The target is the two-component-system connector protein YcgZ from Enterobacter.

Target sequence: MTDTYKNASGNSTSLPALAPPSGEETLGRVVMEMLRGGQEINRHSLCVKLAAQIDLSTDPALEAQLSELLGLVLNKS

Starting minibinder sequence: SSFVLEYLLRFLDRGTLSVEELKEMVDRTPMPEDARRRLKEIAERVRNDPTAQIRFVAAILQIASGYLEEALEILEKEIRRKFGN

In silico complex, binder last:
């Protein structure tokens, strides 16, 4: 009556490809890449970076997430 | 929803954040006490420098995402280069 299979699934959480990151995690990764590359971070450069990541994405879920982030950066005013 | 994203968007609209807003981001982000103190000192140093403020916000985003050591290293290096030590 224990939920041993849930624990086994929990142990399988070492498979990061099965759990997509949150929008905050994705934005953080994008920003970190920009920082490591010495890029200026402003509305323009962030939009360019997000658009490039969308272009490179082959994962529809990630592409949708990146598109949502791009929209927030563009539409906040 | 992520409160740090709200501060980023506010910065993009206004062009600046107050030192109080910068410190609030630090206070609301889980992190070790040593890191919190170091970031609050940096917030004071960047209060009049919007370019450095966006780098500060970016660092907070990374810390919130679990990249504390890398984010702090990069931010502190950038601040040292820009303001001199």
């Amino acid at each position: 009556m224990t939920d041993t299979y849930k624990n086994a699934s929990g142990n399988s959480t070492s498979l990061p490809a099965l759990a997509p990151p949150s929008g905050e995690e994705t934005l953080g990764r994008v920003v970190m890449e920009m920082l490591r590359g010495g890029q200026e971070i402003n509305r323009h450069s962030l939009c360019v970076k997000l658009a490039a990541q969308i272009d490179l994405s082959t994962d529809p879920a990630l592409e949708a997430q990146l598109s949502e982030l791009l929209g927030l950066v563009l539409n906040k005013s | 929803s992520s409160f740090v994203l709200e501060y980023l968007l506010r910065f993009l609209d206004r062009g600046t954040l107050s030192v109080e807003e910068l410190k609030e981001m630090v206070d609301r982000t889980p992190m070790p006490e040593d890191a919190r103190r170091r970031l609050k000192e940096i917030a004071e140093r960047v209060r009049n420098d919007p370019t450095a403020q966006i780098r500060f916000v970016a660092a907070i985003l990374q810390i919130a995402s679990g990249y504390l050591e890398e984010a702090l290293e990069i931010l502190e290096k950038e601040i040292r280069r820009k303001f001199g030590n």

All structures and binding effects described here are computed, not measured.

The first design combines the binder replacements L12Y, D13K and A71F. Set against the starting sequence, it is predicted to be a weaker binder. Originally, L12 rests against target R43 and makes a backbone hydrogen bond to it, D13 forms a salt bridge with the same arginine, and A71 grazes target M32. The variant cannot be placed reliably. Putting a positive lysine beside the arginine is one plausible cause, and the start remains the running best.

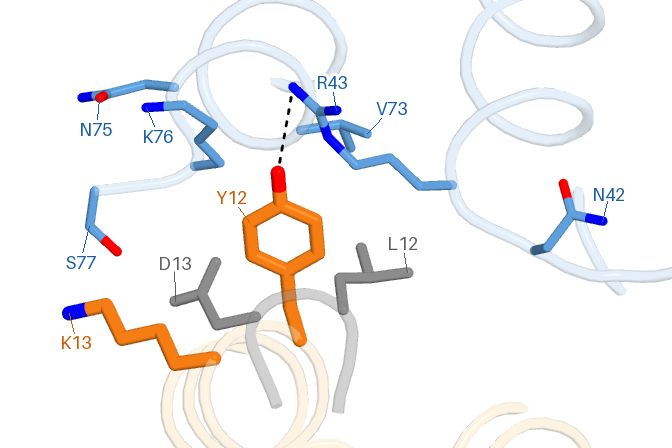
L12Y and D13K near target N42, R43 and K76, with old side chains gray, new ones orange and target residues blue. These views use one predicted model apiece and draw its polar contacts as dashes; the description keeps to bonds found in a majority of the models.

The L12Q, T51Y variant probably binds less strongly, according to the prediction. It alters the leucine lying against target R43 and a threonine at the edge of target E40. No dependable structure emerges, so neither replacement can be singled out, and both are dropped.

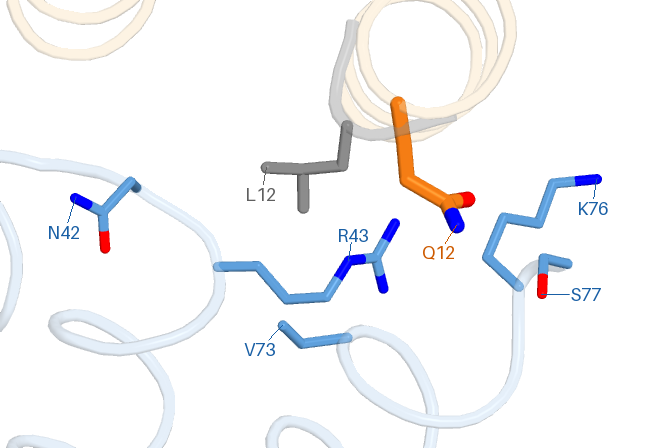
L12Q near target N42, R43 and V73, with the variant laid onto the earlier design's pose.

The I54E, R55F, K82R variant is expected to bind more avidly than the running best. Binder position 54 stays against target I41, although its new negative charge lies near target E40. F55 meets target L35 as the arginine did, and position 82 has no lasting contact in either form. A nonpolar ring may suit that leucine better, but its effect is not isolated. All three replacements are carried forward.

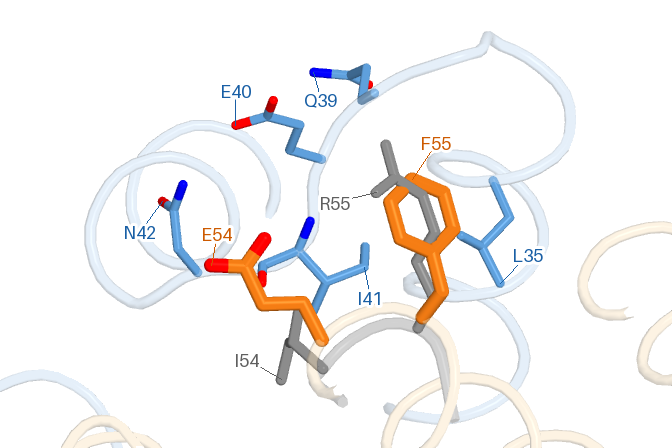
I54E and R55F beside target L35, E40 and I41.

The L9E, T51I variant, set against the running best, is a weaker predicted binder. Binder L9 lightly brushes target L72, V73 and K76, whereas E9 settles against the lysine. Position 51 stays marginal to target E40. A charge near two nonpolar side chains may cost more than the lysine contact returns, and the design is set aside.

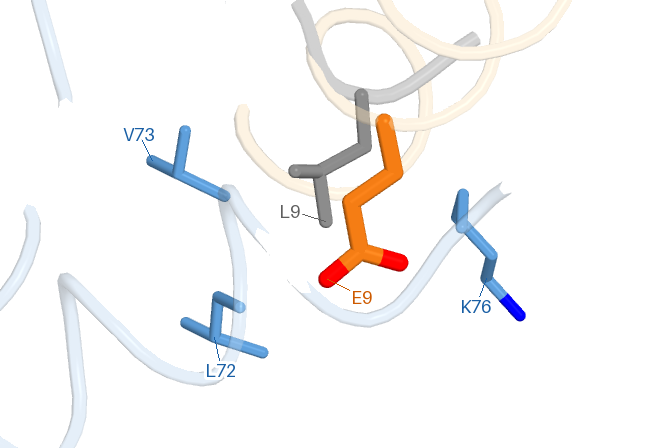
L9E beside target L72, V73 and K76.

The L61F, Q62M variant is computed to bind less strongly. In the running best, L61 lies on target L27 and G28, and Q62 on target M32. The variant's placement is uncertain. A rigid ring at 61 might crowd the meeting of the two helices, and neither replacement is kept.

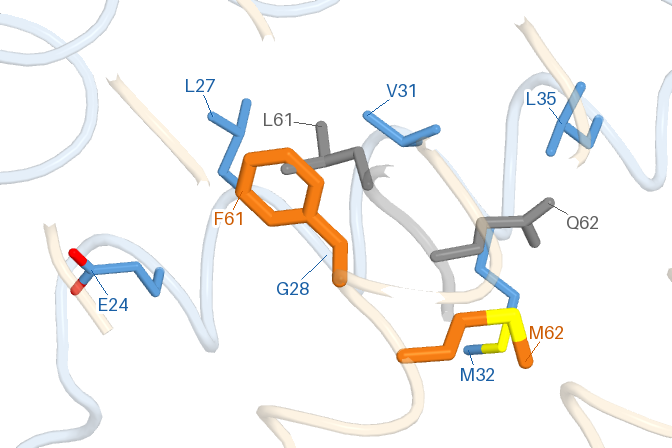
L61F and Q62M facing target L27, G28, V31 and M32.

The F55R, S65A variant is predicted to bind less avidly than the running best. Binder position 55 keeps its contact with target L35. A65 sits against target E25 and G28, where serine only skimmed E24 and E25. Binder E70 also gains target M32, while L61 loses target G28. The decline fits a preference for phenylalanine at 55, though the alanine could contribute, so F55 and S65 stay.

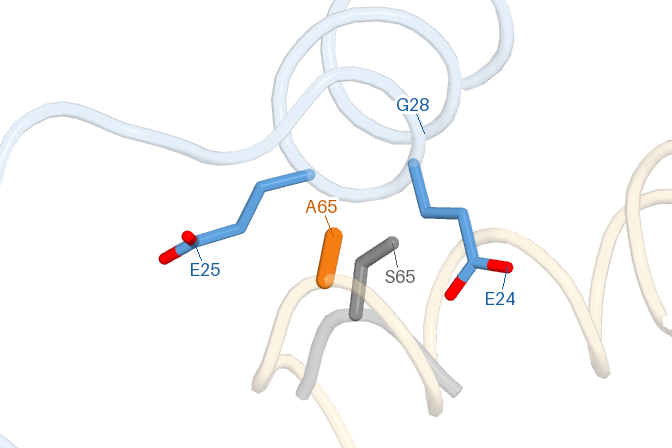
S65A beside target E24, E25 and G28.

Compared with the running best, the A58Y, S65Q variant is modelled as a weaker binder. Both replacements enlarge small side chains on binder helix 4: A58, which touches target L35, and S65, near target E24 and E25. No reliable arrangement is found, perhaps because the added bulk holds the helix away. Both are discarded.

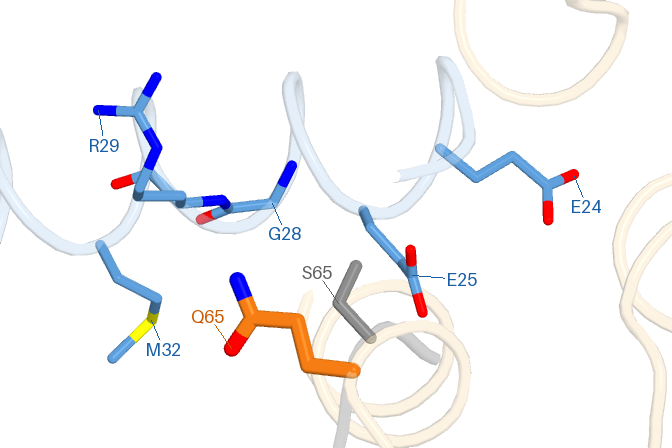
S65Q near target E24, E25, G28 and R29.

The T51N, A58F variant probably binds less strongly, by the calculation. N51 gives up a faint contact with target E40. F58 leaves target L35 for I41, N42, R43 and L46, and the binder sits differently. This suggests that the ring does not fit where the alanine did, and the running best stands.

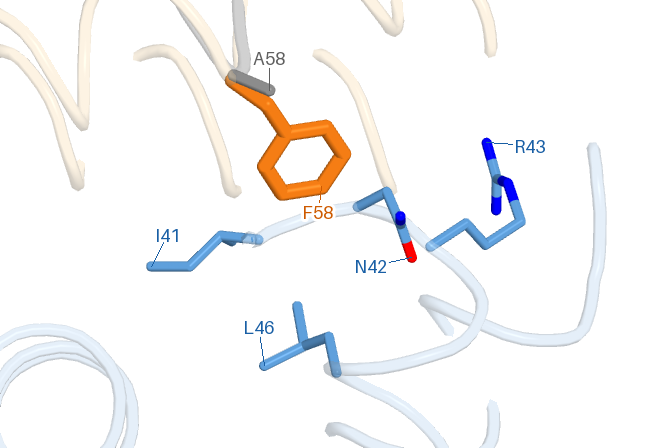
A58F with target I41, N42, R43 and L46, the old binder laid onto the new pose.

The F55Y, S65R variant is expected to bind far less avidly than the running best. It adds a hydroxyl to the ring against target L35 and a long, positive side chain near target E24 and E25. Those opposite charges look attractive, but the complex cannot be modelled with confidence. Limited room at 65 may outweigh charge pairing, and neither replacement is retained.

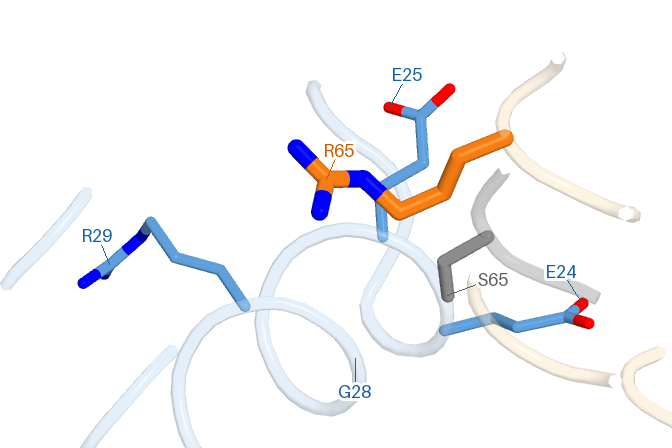
S65R near target E24, E25, G28 and R29.

The T16S, Y67N variant, set against the running best, is predicted to be an equivalent binder. Both positions lie in binder loops and have no persistent target contact beforehand. Afterwards, N67 only just reaches target E25. The interface seems little changed, and the running best is kept.

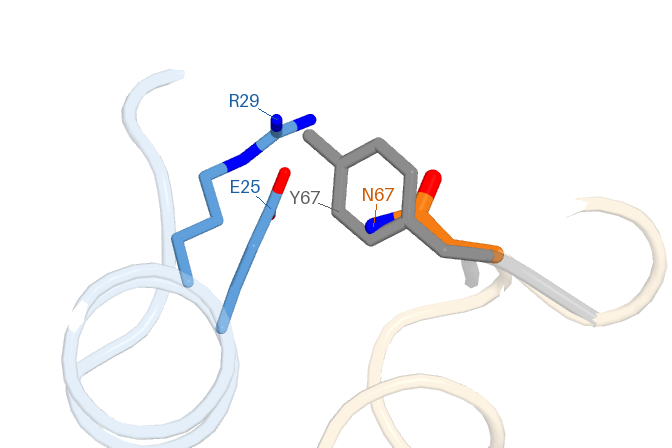
Y67N near target E25 and R29, the old binder laid onto the new pose.

The A58I, A64N, S65K variant is computed to bind much less strongly. Three small binder residues grow at once: A58 against target L35, A64 near target E24, and S65 near target E24 and E25. There is no trustworthy structure to inspect, but crowding along helix 4 is a reasonable inference. None is carried forward.

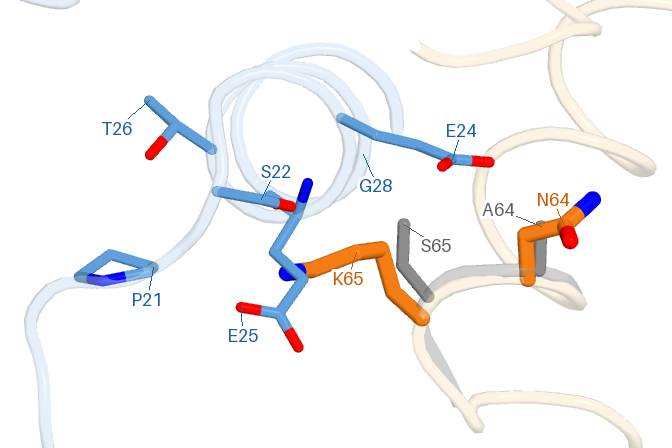
S65K and A64N near target E24, E25 and G28, with the variant laid onto the earlier design's pose.

The V4A, Q62A variant is predicted to bind far more avidly than the running best. A4 loses a slight contact with target E24, while A62 still meets target M32. Elsewhere, binder L8 and L12 gain target L46 and S65 gains target G28, although F55 leaves target L35 and L61 leaves target G28. Trimming side chains apparently lets the helices settle into a better fit. The credit cannot be divided, and both replacements join the running best.

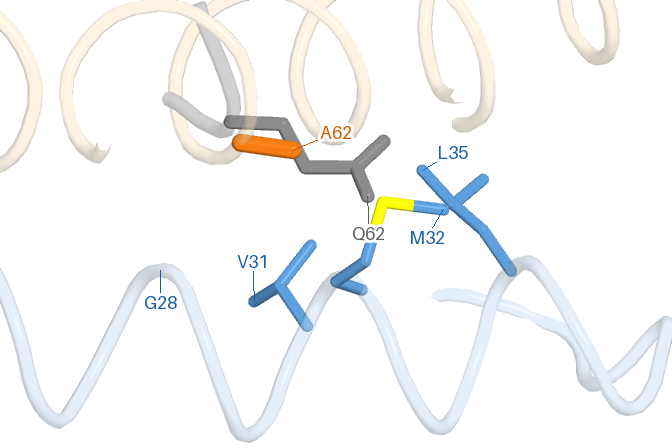
Q62A beside target G28, V31, M32 and L35.

The L61V, S65G variant, set against this new running best, is a stronger predicted binder. V61 reaches target L27 as well as V31, which the leucine already touched. G65 gives up serine's hydrogen bond to the backbone of target E24 and makes only glancing contacts. Meanwhile, binder L5, A64 and Y67 gain target L27, E24 and G28, respectively. Smaller residues may let their neighbours approach more closely, and both are carried forward.

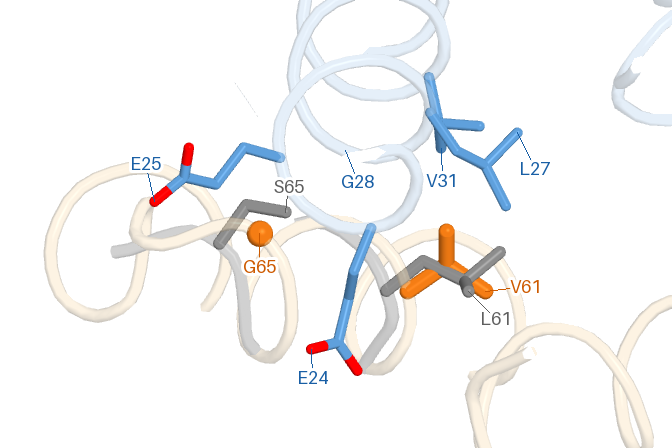
L61V and S65G facing target E24, L27, G28 and V31.

The L8D, L12Y variant probably binds less strongly, the modelling suggests. Binder L8 lies against target L27 and L46, and aspartate holds neither. L12 nestles against target N42, R43 and L46, whereas tyrosine merely skirts I41, N42 and R43. Binder S2 and A64 also lose target E24. Helix 1 appears to need its nonpolar anchors, so both leucines stay.

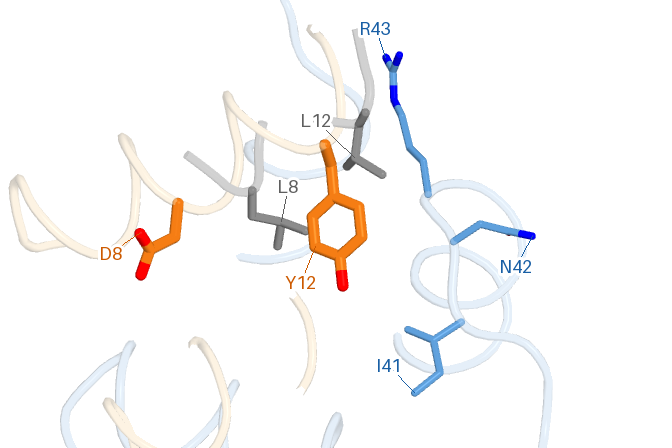
L12Y and L8D with target I41, N42 and R43, the old binder laid onto the new pose.

The E54M, V61I variant is expected to bind about as well as the running best. M54 loses glutamate's hydrogen bond to the backbone of target I41 but lies against both E40 and I41. I61 keeps valine's partners, target L27 and V31, while binder A58 loses target I41. Gains and losses may cancel, and the replacements are not adopted.

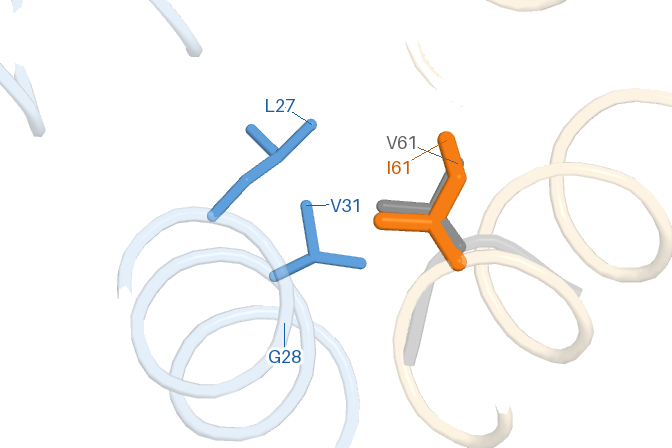
V61I beside target L27, G28 and V31.

Against the running best, the A64K, A71Y variant is modelled as a far weaker binder. K64 touches target E24 as alanine did, without forming a salt bridge, and Y71 loses a light contact with target M32. Binder L8, A58 and E70 also part from target L27, L35 and M32, respectively. The larger residues seem to disturb the wider fit, despite new contacts for binder E54 and F55. Both alanines remain.

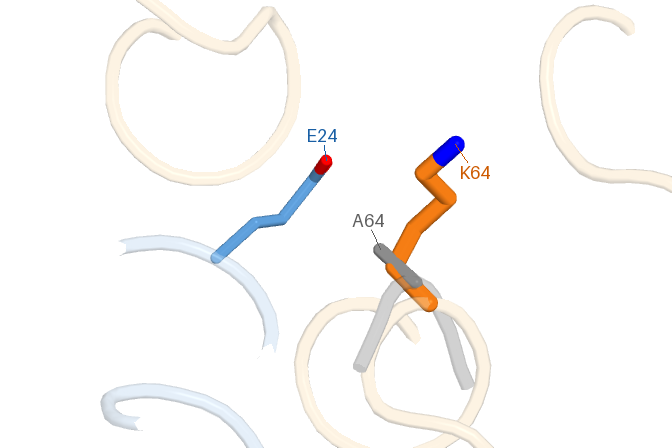
A64K beside target E24.

The L9T, E54L, E70W variant is computed to bind much less strongly. T9 abandons leucine's contacts with target L72 and V73 and only grazes R43. L54 still touches target I41, but its side chain cannot hydrogen-bond. W70 stays against target M32 and R36 but loses the salt bridge to that arginine. Any of these losses could matter, and the design is dropped.

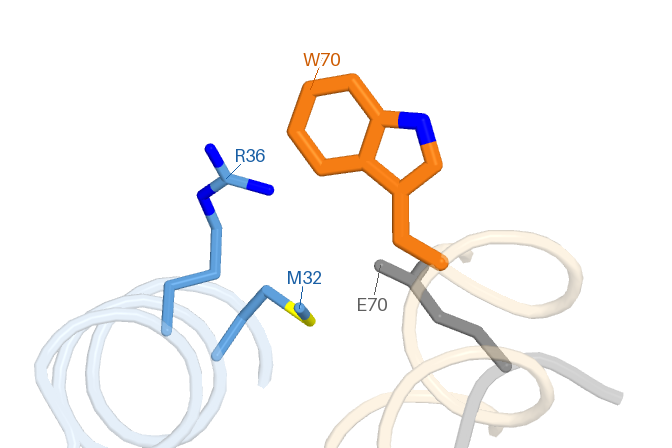
E70W beside target M32 and R36.

The L8R, A64R, Y67W variant is predicted to bind less avidly than the running best. R64 gains a salt bridge with target E24, and W67 keeps tyrosine's contacts with target G28, R29 and M32. However, R8 loses target L27 and L46, and binder E54 separates from target I41. As with aspartate, a charge at 8 seems ill suited to its leucine partners. The running best is unchanged.

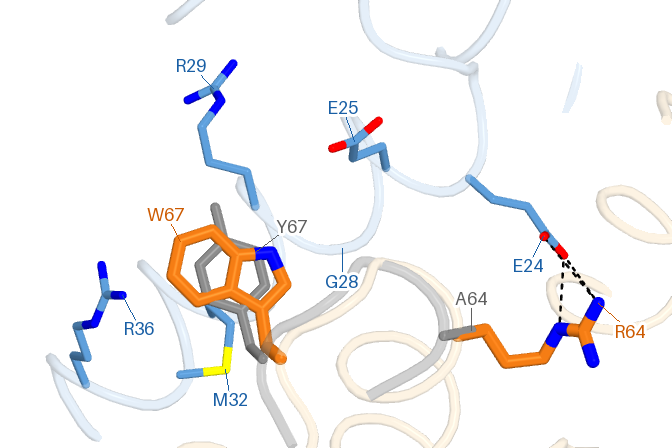
Y67W and A64R near target E24, G28, R29 and M32.

The A58F, E70Y variant, set against the running best, is a far weaker predicted binder. F58 keeps target I41 and exchanges L35 for V31, M34 and L46. Y70 touches target N7 and M32 but forfeits the salt bridge with R36. Binder L8 also loses target L27, and E54 its hydrogen bond to target I41. The rings' new contacts apparently fail to repay these losses, and neither is kept.

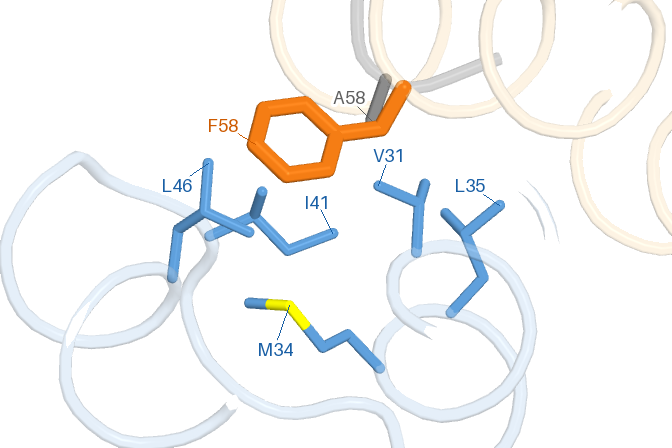
A58F among target V31, M34, L35, I41 and L46.

The best design overall carries V4A, I54E, R55F, L61V, Q62A, S65G and K82R. It is predicted to bind far more strongly than the start, with a confidently modelled interface.

Final sequence: SSFALEYLLRFLDRGTLSVEELKEMVDRTPMPEDARRRLKEIAERVRNDPTAQEFFVAAIVAIAGGYLEEALEILEKEIRRRFGN

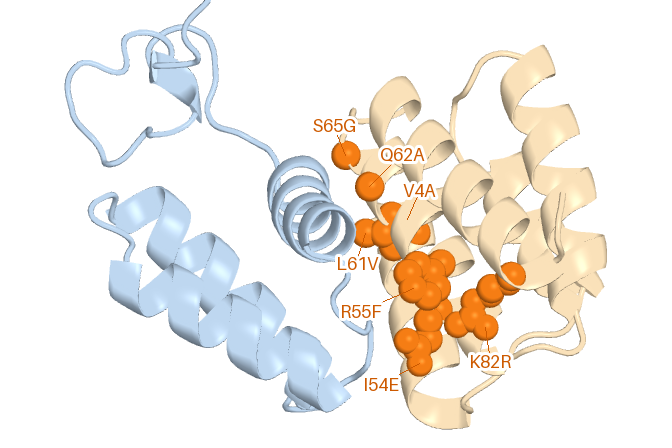
The whole final complex, with the target pale blue, the binder pale orange and side chains that differ from the start as orange spheres.

The predictions favor a binder that lays nonpolar side chains along this target's helices. On binder helix 1, L5 and L8 cover target L27, L8 and L12 reach target L46, and L9 meets target L72 and V73. Designs with charged or more polar residues at 8, 9 or 12 all fare worse, though always alongside other replacements.

On helix 4, the predictions favor a low profile: alanine at 58, 62 and 64, glycine at 65, and valine or isoleucine at 61 against target L27 and V31. Just beyond, binder Y67 covers target G28, R29 and M32, and I74 meets target L35 and R36. Phenylalanine is the tentative choice at 55, although it has no firm contact in the final model.

Around this core, the favored design pairs binder D13 with target R43 and binder E70 with target R36. Binder E54 hydrogen-bonds to the backbone of target I41, though methionine appears tolerable there. The changes to avoid are removing the acids at 13 and 70, placing charge among the helix 1 leucines, and adding bulk at 58, 64, 65 or 71, even where a larger side chain offers a complementary charge.